Mutations in an antibody Fv designed against an S4 domain-containing protein

The target was an RNA-binding S4 domain-containing protein from Actinomycetaceae.

Target sequence: MDLPEIEVSLPIKLGQFVKLASLAESGAQARELIQDGCIKVNGEEETRRGYQLSAGDVVELDVPGTRLAVRVAAL

Starting Fv, numbered sequentially along each chain: VH: QVQLQESGGDLVKPGGSLRLSCAASGFDVRYNDMNWVRQAPGKGLEWLSSIGGHTGDTNYADSVKGRFTISRDNAKNSLYLQMNSLRAEDTAVYYCARDDPGSGSVFTFEYWGQGTLVTVSS VL: QSALTQPPSASGSPGQSVTISCTGTSSNIGGYDGVSWYQQHPGKAPKLMIYEVSKRPSGVPDRFSGSKSGNTASLTVSGLQAEDEADYFCSSEADSDALVFGGGTKLTVL

Co-folded model of the target and the binder:
Amino acid sequence: MDLPEIEVSLPIKLGQFVKLASLAESGAQARELIQDGCIKVNGEEETRRGYQLSAGDVVELDVPGTRLAVRVAAL
Amino acid sequence: QVQLQESGGDLVKPGGSLRLSCAASGFDVRYNDMNWVRQAPGKGLEWLSSIGGHTGDTNYADSVKGRFTISRDNAKNSLYLQMNSLRAEDTAVYYCARDDPGSGSVFTFEYWGQGTLVTVSS
Amino acid sequence: QSALTQPPSASGSPGQSVTISCTGTSSNIGGYDGVSWYQQHPGKAPKLMIYEVSKRPSGVPDRFSGSKSGNTASLTVSGLQAEDEADYFCSSEADSDALVFGGGTKLTVL
């Protein structure tokens, strides 16, 4: 319901955001998570690490044992 | 208006070093994926390196890894390529390019500079 | 040696169609949608014609089209015109956060 917000300058790509929001520890891990279908944007699986995010988008990490969600906020 | 302008190409001897610059306008290099691509005379394009917007993560082609370093100066809105241990096969026109943020994929270069010529010769 | 294989040349007469192939592997074209085509006239920087396999940037006429099947991407130029005479390069996103290019195809309009 009340999701943490991460303030970023736009434009930002999904792979960059996943790292900046600490959903992944590295760019390589972010790529793997996205390509493996572990990342959702607004409830839908997104496998393109170059997907451009918009303010208000909700990015979720969904792996066994862990579900995290953050909202994109514009600086 | 997005513009990219390379500079610093020169004639250098093998084993030498050279630093290329790319001045950007119309966008912030800090938040955009930037790349270096070269083209040897009469030959094709070769991707060399990228620096990620926001994260600053760098990647290199195997042909230049360990010899070339990509960097940026956000205050000057500029991209750099430090080239060390230059070889004759590094002779090329060097371009900077911006990955288009409107694409859903990476490595979509809609904006290129005009190129700067590096010649490595005895 | 280019990672992606293109024919070194192609030709067609005005008004005809020409298709240029770009063959890679599962580690690039076969595994990624980040496939692009660039047009380059002599002395000029490359110009993006196709991205994400088949999408056109604004200002690129619809007679330029792209596709892929398996490990091979294709650029088709229909309604061939004199100004289409240029070098054409494919590129693909590749494993390990790399980009690879084809060796280029010189398109001649007869």
């Amino acid at each position: 319901m009340d999701l943490p917000e991460i303030e970023v300058s736009l434009p930002i790509k999904l792979g960059q955001f996943v790292k900046l929001a600490s959903l992944a520890e590295s760019g390589a891990q972010a790529r793997e998570l996205i390509q493996d279908g572990c990342i959702k944007v607004n409830g839908e699986e997104e496998t393109r690490r170059g997907y451009q995010l918009s303010a208000g988008d909700v990015v979720e990490l969904d792996v066994p044992g862990t579900r995290l969600a953050v909202r994109v906020a514009a600086l | 208006q997005v513009q990219l302008q390379e500079s610093g190409g020169d004639l250098v001897k093998p084993g030498g070093s050279l630093r290329l610059s790319c001045a950007a306008s119309g966008f912030d290099v800090r938040y955009n994926d930037m790349n270096w691509v070269r083209q040897a005379p009469g030959k094709g394009l070769e991707w060399l390196s990228s620096i990620g917007g926001h994260t600053g993560d760098t990647n290199y082609a195997d042909s230049v890894k360990g010899r070339f370093t990509i960097s940026r100066d956000n205050a000057k809105n500029s991209l750099y390529l430090q080239m060390n241990s230059l070889r004759a096969e590094d002779t090329a026109v060097y371009y900077c390019a911006r990955d288009d943020p409107g694409s859903g994929s990476v490595f979509t270069f809609e904006y290129w500079g005009q190129g700067t010529l590096v010649t490595v010769s005895s | 040696q280019s990672a992606l294989t293109q024919p070194p040349s192609a030709s067609g007469s005005p008004g005809q169609s020409v298709t240029i192939s770009c063959t890679g592997t599962s580690s690039n074209i076969g595994g990624y949608d980040g496939v692009s085509w660039y047009q380059q006239h002599p002395g000029k920087a490359p110009k993006l014609m196709i991205y994400e396999v088949s999408k056109r940037p604004s200002g690129v006429p619809d007679r330029f089209s792209g596709s892929k099947s398996g490990n091979t991407a294709s650029l088709t130029v229909s309604g061939l015109q004199a100004e289409d005479e240029a070098d054409y390069f494919c590129s693909s996103e590749a494993d390990s956060d790399a980009l690879v290019f084809g060796g280029g195809t010189k398109l001649t309009v007869l």

All structures and binding effects described here were computed, and none was measured in an experiment.

Trial 1 made VH G53R/D57E in CDR-H2. The G53 backbone had hydrogen-bonded to target Q16, and D57 had formed a salt bridge with target K19 on the same helix. The pair was predicted to weaken binding greatly, and the starting design remained the running best. No reliable complex was obtained. Arginine may have crowded the helix, but the two effects could not be separated.

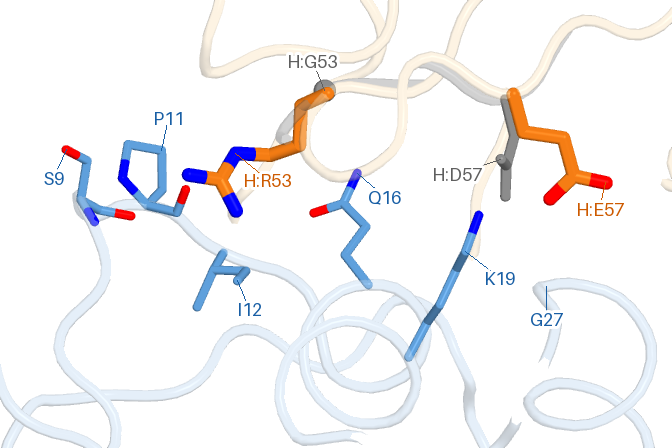
VH G53R/D57E overlaid on the earlier pose near target Q16 and K19, with old side chains gray, new ones orange and target residues blue. In every panel, a dashed line is a polar contact in that particular model; the text counts only contacts that most of the models share.

Trial 2 combined VH G102E with VL D97P. G102, in CDR-H3, had made a backbone hydrogen bond to target Q52, while D97, in CDR-L3, had formed salt bridges with target R31 and R49. The variant came out behind in the prediction. Its placement was uncertain, and lost charge pairing or altered loop geometry could have contributed.

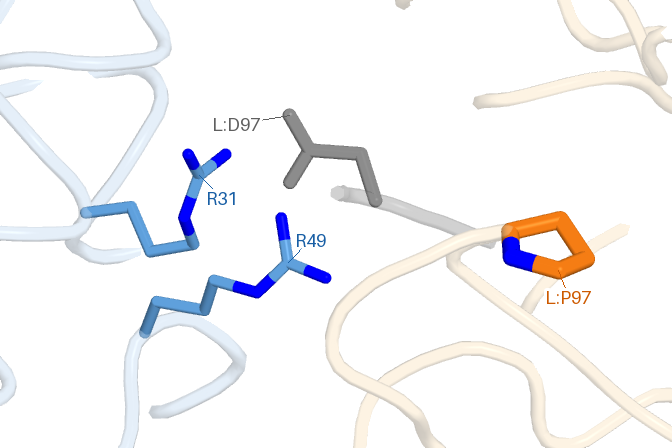
VL D97P overlaid on the earlier pose, with target R31 and R49.

Trial 3 paired VH G104D with VL D97T. G104, in CDR-H3, had only grazed target loop residues R48, G50 and Y51, and D97 had paired with the two arginines. The combination was computed to be strongly unfavorable. With no dependable binding geometry, neither mutation could be singled out.

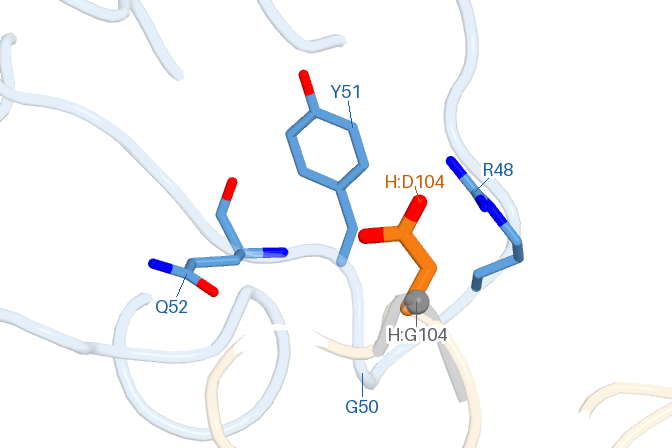
VH G104D overlaid on the earlier pose, with target R48, G50, Y51 and Q52.

Trial 4 tested VH Y31E/D57E, replacing a CDR-H1 tyrosine that lay against target S9 and the aspartate paired with target K19. It was inferior by the score. E31 retained contact with S9 and added a hydrogen bond, but E57 merely brushed target K19, G27 and A28. Glutamate kept the charge without keeping the salt bridge, suggesting that side-chain length mattered, although losing the tyrosine may also have counted.

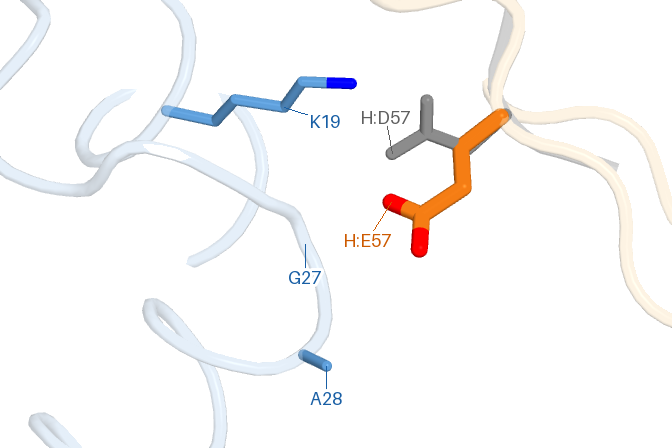
VH D57E beside target K19, G27 and A28.

Trial 5 introduced VH G104N alone, at the glycine that skimmed target R48, G50 and Y51. It was predicted to strengthen binding substantially and became the running best. N104 rested against target Y51 and hydrogen-bonded to the backbone of Q52, and VH P101 gained a backbone hydrogen bond to Q52. VH D99 lost its salt bridge with target K13, while a like-charge approach between VL K55 and target R48 disappeared. The neutral amide probably anchored CDR-H3 to a loop that glycine had left largely unused.

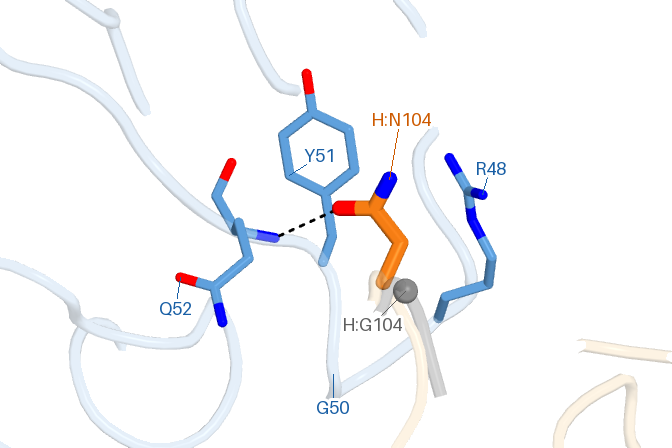
VH G104N beside target R48, G50, Y51 and Q52.

Trial 6 made VH D57Q, at the partner of target K19. The variant fell far behind the running best in the prediction. Q57 lay against target G27 and formed no salt bridge. This single mutation supported the inference that a short acidic side chain was needed to engage the lysine.

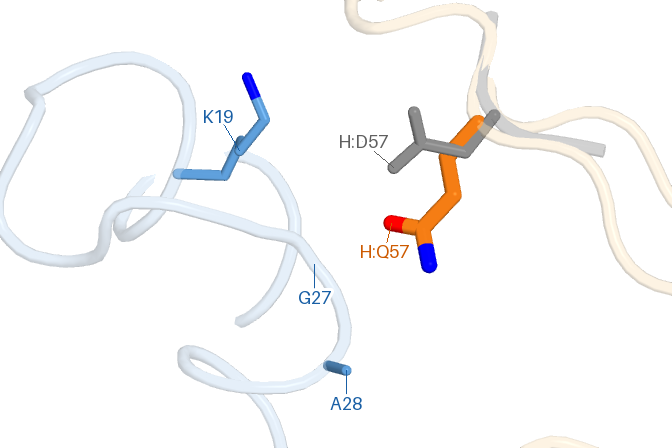
VH D57Q beside target K19, G27 and A28.

Trial 7 examined VH D33G/D57T. D33, in CDR-H1, had hydrogen-bonded to target Q16, and D57 had paired with target K19. The change was predicted to be highly damaging. The complex could not be modelled with confidence, plausibly because two polar anchors on one helix were removed together.

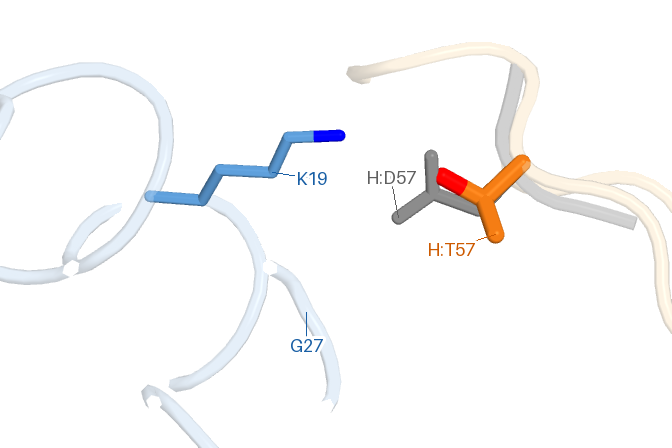
VH D57T overlaid on the earlier pose, with target K19 and G27.

Trial 8 introduced VL D97M, at the aspartate bridging target R31 and R49. It was markedly inferior by the score. M97 still lay against R31, but both salt bridges were gone and the Fv shifted. Hydrogen bonds from VH G53, H54 and P101 to target Q16, P11 and Q52, respectively, were also lost. The aspartate had apparently helped to orient the whole Fv.

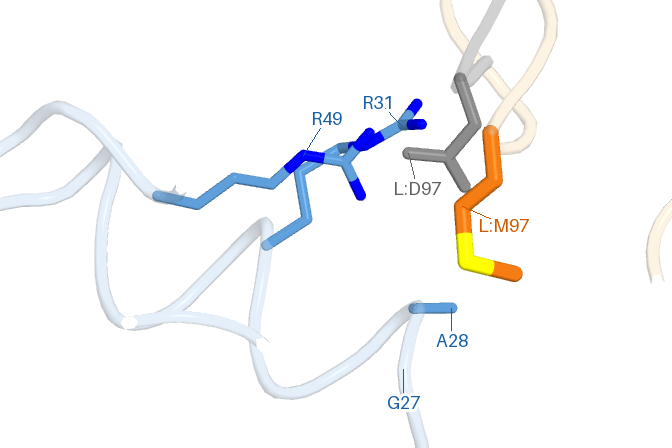
VL D97M beside target G27, A28, R31 and R49.

Trial 9 joined VH Y31N to VL Y32R. The first tyrosine had contacted target S9, and the second, in CDR-L1, had hydrogen-bonded to target Q35. The pair was computed to be unfavorable. N31 only grazed target S9, L10 and P11, and R32 scarcely reached Q35. VH T55 lost contact with target K19, although VH D99 regained its salt bridge with target K13. The tyrosines probably fitted these edges better than their replacements.

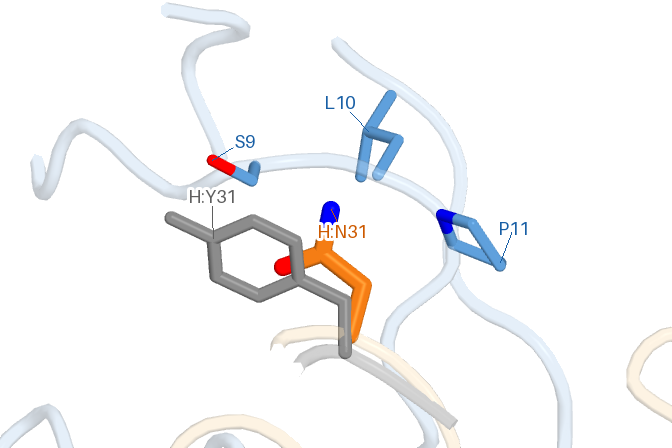
VH Y31N beside target S9, L10 and P11.

Trial 10 combined VH G52D with VL D97M. G52, in CDR-H2, had made only slight contact with target Q16, and D97 had bridged target R31 and R49. The variant came out ahead in the prediction, and both mutations joined G104N in the running best. D52 lay against Q16 and hydrogen-bonded to it, while M97 contacted target G27, R31 and R49. VH H54 also engaged Q16, and VH T55 reached target L20. The backbone hydrogen bonds of VH G53 and P101 were lost, as was the packing of H54 against target S9. Since D97M alone had fared poorly on the same background, G52D made the difference, probably by securing Q16. Whether methionine surpassed aspartate once D52 was present went untested.

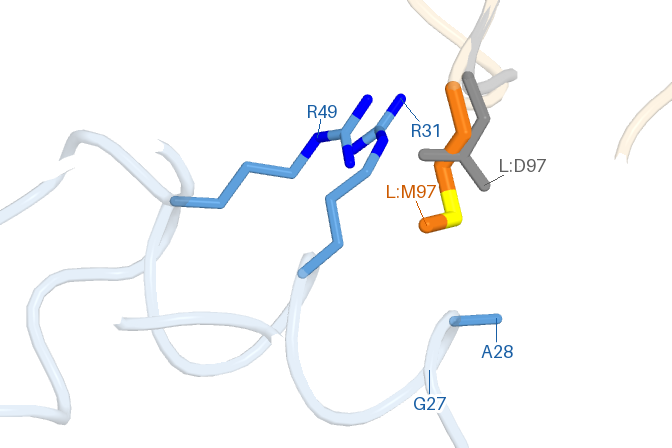
VL D97M beside target G27, A28, R31 and R49.

Trial 11 tested VL E93W/M97Y in CDR-L3. E93 had formed a salt bridge with target R49, and M97 had lain against target G27, R31 and R49. A large weakening of binding was predicted. No reliable arrangement emerged. The two aromatic rings may have been too bulky, and the remaining salt bridge to R49 could no longer form.

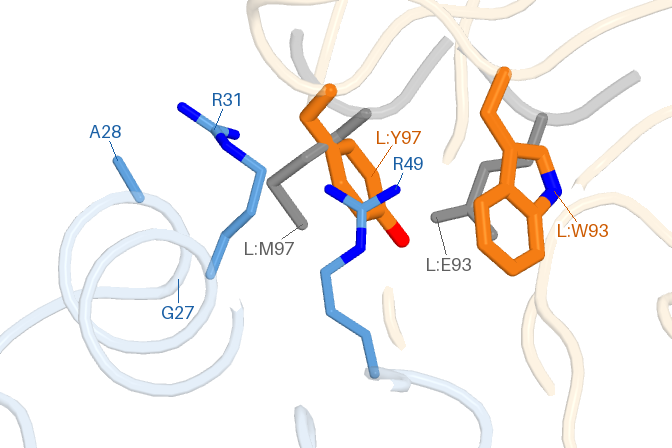
VL E93W/M97Y beside target G27, A28, R31 and R49.

Trial 12 made VH D100N, at a CDR-H3 residue in marginal contact with target K13. It was predicted to be tolerated, with essentially no change, and was not carried forward. N100 was equally peripheral, suggesting that this charge contributed little.

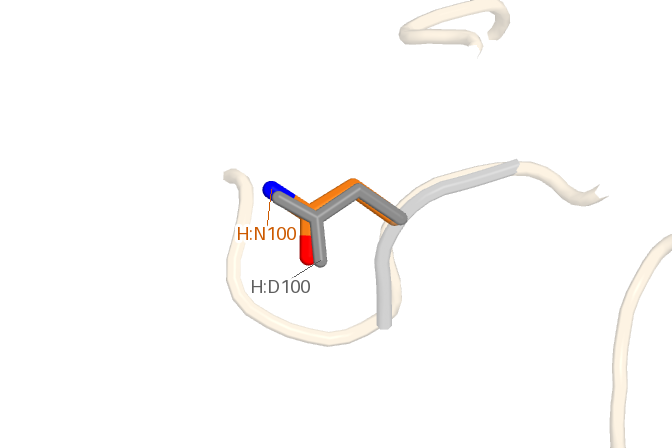
VH D100N, with no target residue near enough to be drawn.

Trial 13 introduced VH S103P in CDR-H3, where the serine backbone had hydrogen-bonded to target K13. The mutation was computed to be very unfavorable. The binding geometry became uncertain. Proline restricts the backbone and lacks an amide hydrogen, either of which could have disrupted this loop.

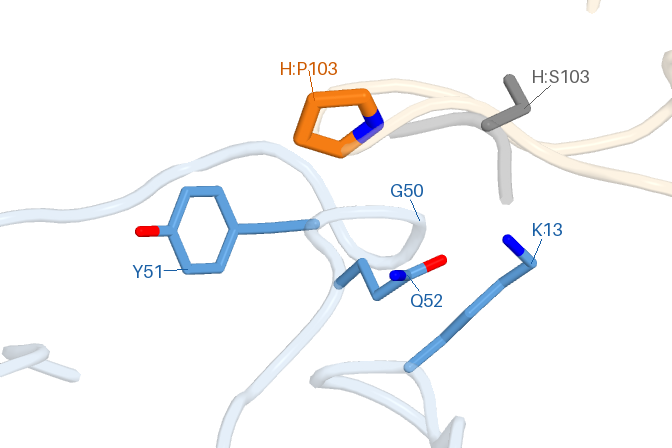
VH S103P overlaid on the earlier pose, with target K13, G50, Y51 and Q52.

Trial 14 made VH P101S, replacing a CDR-H3 proline that rested against target P11. It was far inferior by the score. The Fv could not be placed reliably. The proline had probably supplied both a nonpolar contact and stiffness to the loop.

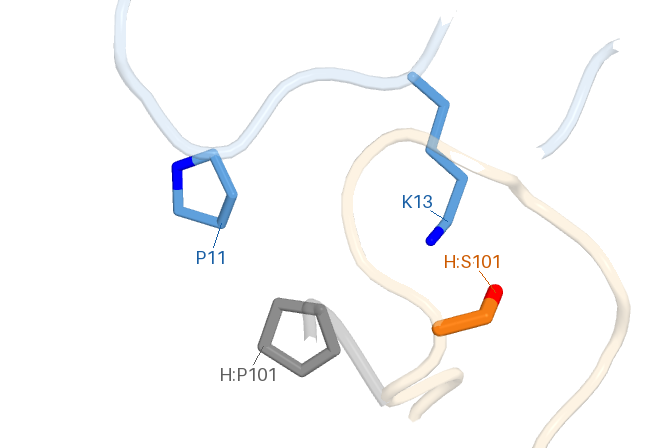
VH P101S overlaid on the earlier pose, with target P11 and K13.

Trial 15 tested VH G102H, at a glycine that by then only brushed target Q52. It came out about level in the prediction and was not retained. H102 contacted target P11, and VH D100 gained a backbone hydrogen bond to target K13. The position evidently had room for a ring, but the contacts did not explain the lack of benefit.

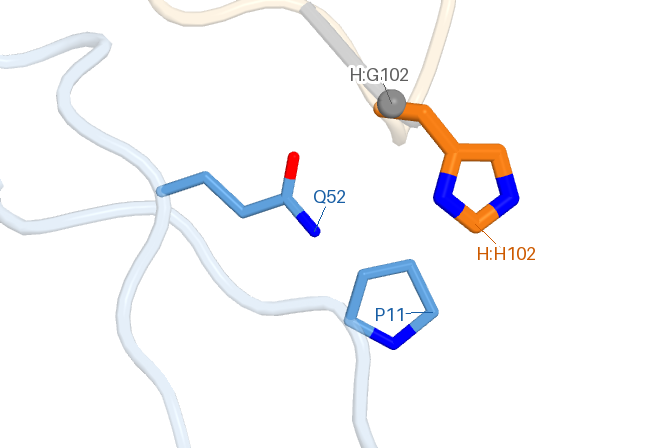
VH G102H beside target P11 and Q52.

Trial 16 made VH R30E/F109L, in CDR-H1 and CDR-H3, where neither residue had a persistent target contact. The pair was predicted to be advantageous and became the running best. Neither new residue made a persistent contact either, so the cause remained unclear. A more negative charge facing a basic site, or altered loop support, was possible.

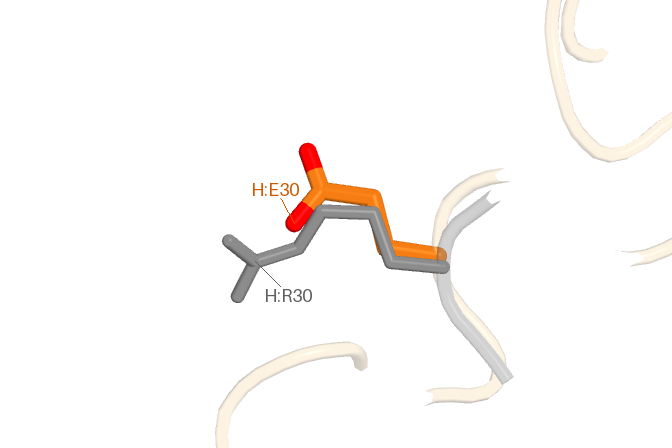
VH R30E, with no target residue near enough to be drawn.

The overall best design carried VH R30E/G52D/G104N/F109L and VL D97M. It was far superior to the start by the score, and its interface was modelled with confidence.

Final Fv: VH: QVQLQESGGDLVKPGGSLRLSCAASGFDVEYNDMNWVRQAPGKGLEWLSSIDGHTGDTNYADSVKGRFTISRDNAKNSLYLQMNSLRAEDTAVYYCARDDPGSNSVFTLEYWGQGTLVTVSS VL: QSALTQPPSASGSPGQSVTISCTGTSSNIGGYDGVSWYQQHPGKAPKLMIYEVSKRPSGVPDRFSGSKSGNTASLTVSGLQAEDEADYFCSSEADSMALVFGGGTKLTVL

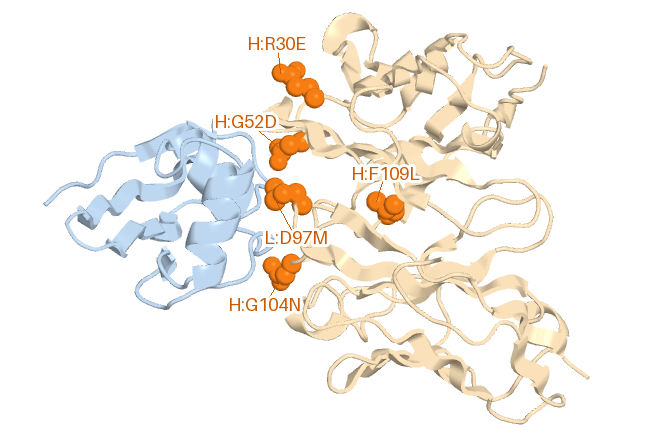
The final complex, with the target pale blue, the binder pale orange and side chains that differ from the start as orange spheres.

Overall, the predictions favored short polar side chains at specific anchors: aspartate at VH 57 for target K19, aspartate at VH 52 alongside VH D33 and H54 for target Q16, and asparagine at VH 104 for target Y51 and the Q52 backbone. They also favored keeping VH P101 against target P11 and VH S103 for its backbone bond to target K13. The tyrosines at VH 31 and VL 32, and VL E93 opposite target R49, appeared worth retaining, although they were changed only in pairs of mutations. VL 97 suited aspartate, or methionine when VH D52 was present, while VH 100 and 102 allowed some variation. The changes to avoid, by these predictions, were lengthening or neutralizing VH D57, removing the proline at VH 101, adding one at VH 103, and placing aromatic rings at both VL 93 and 97.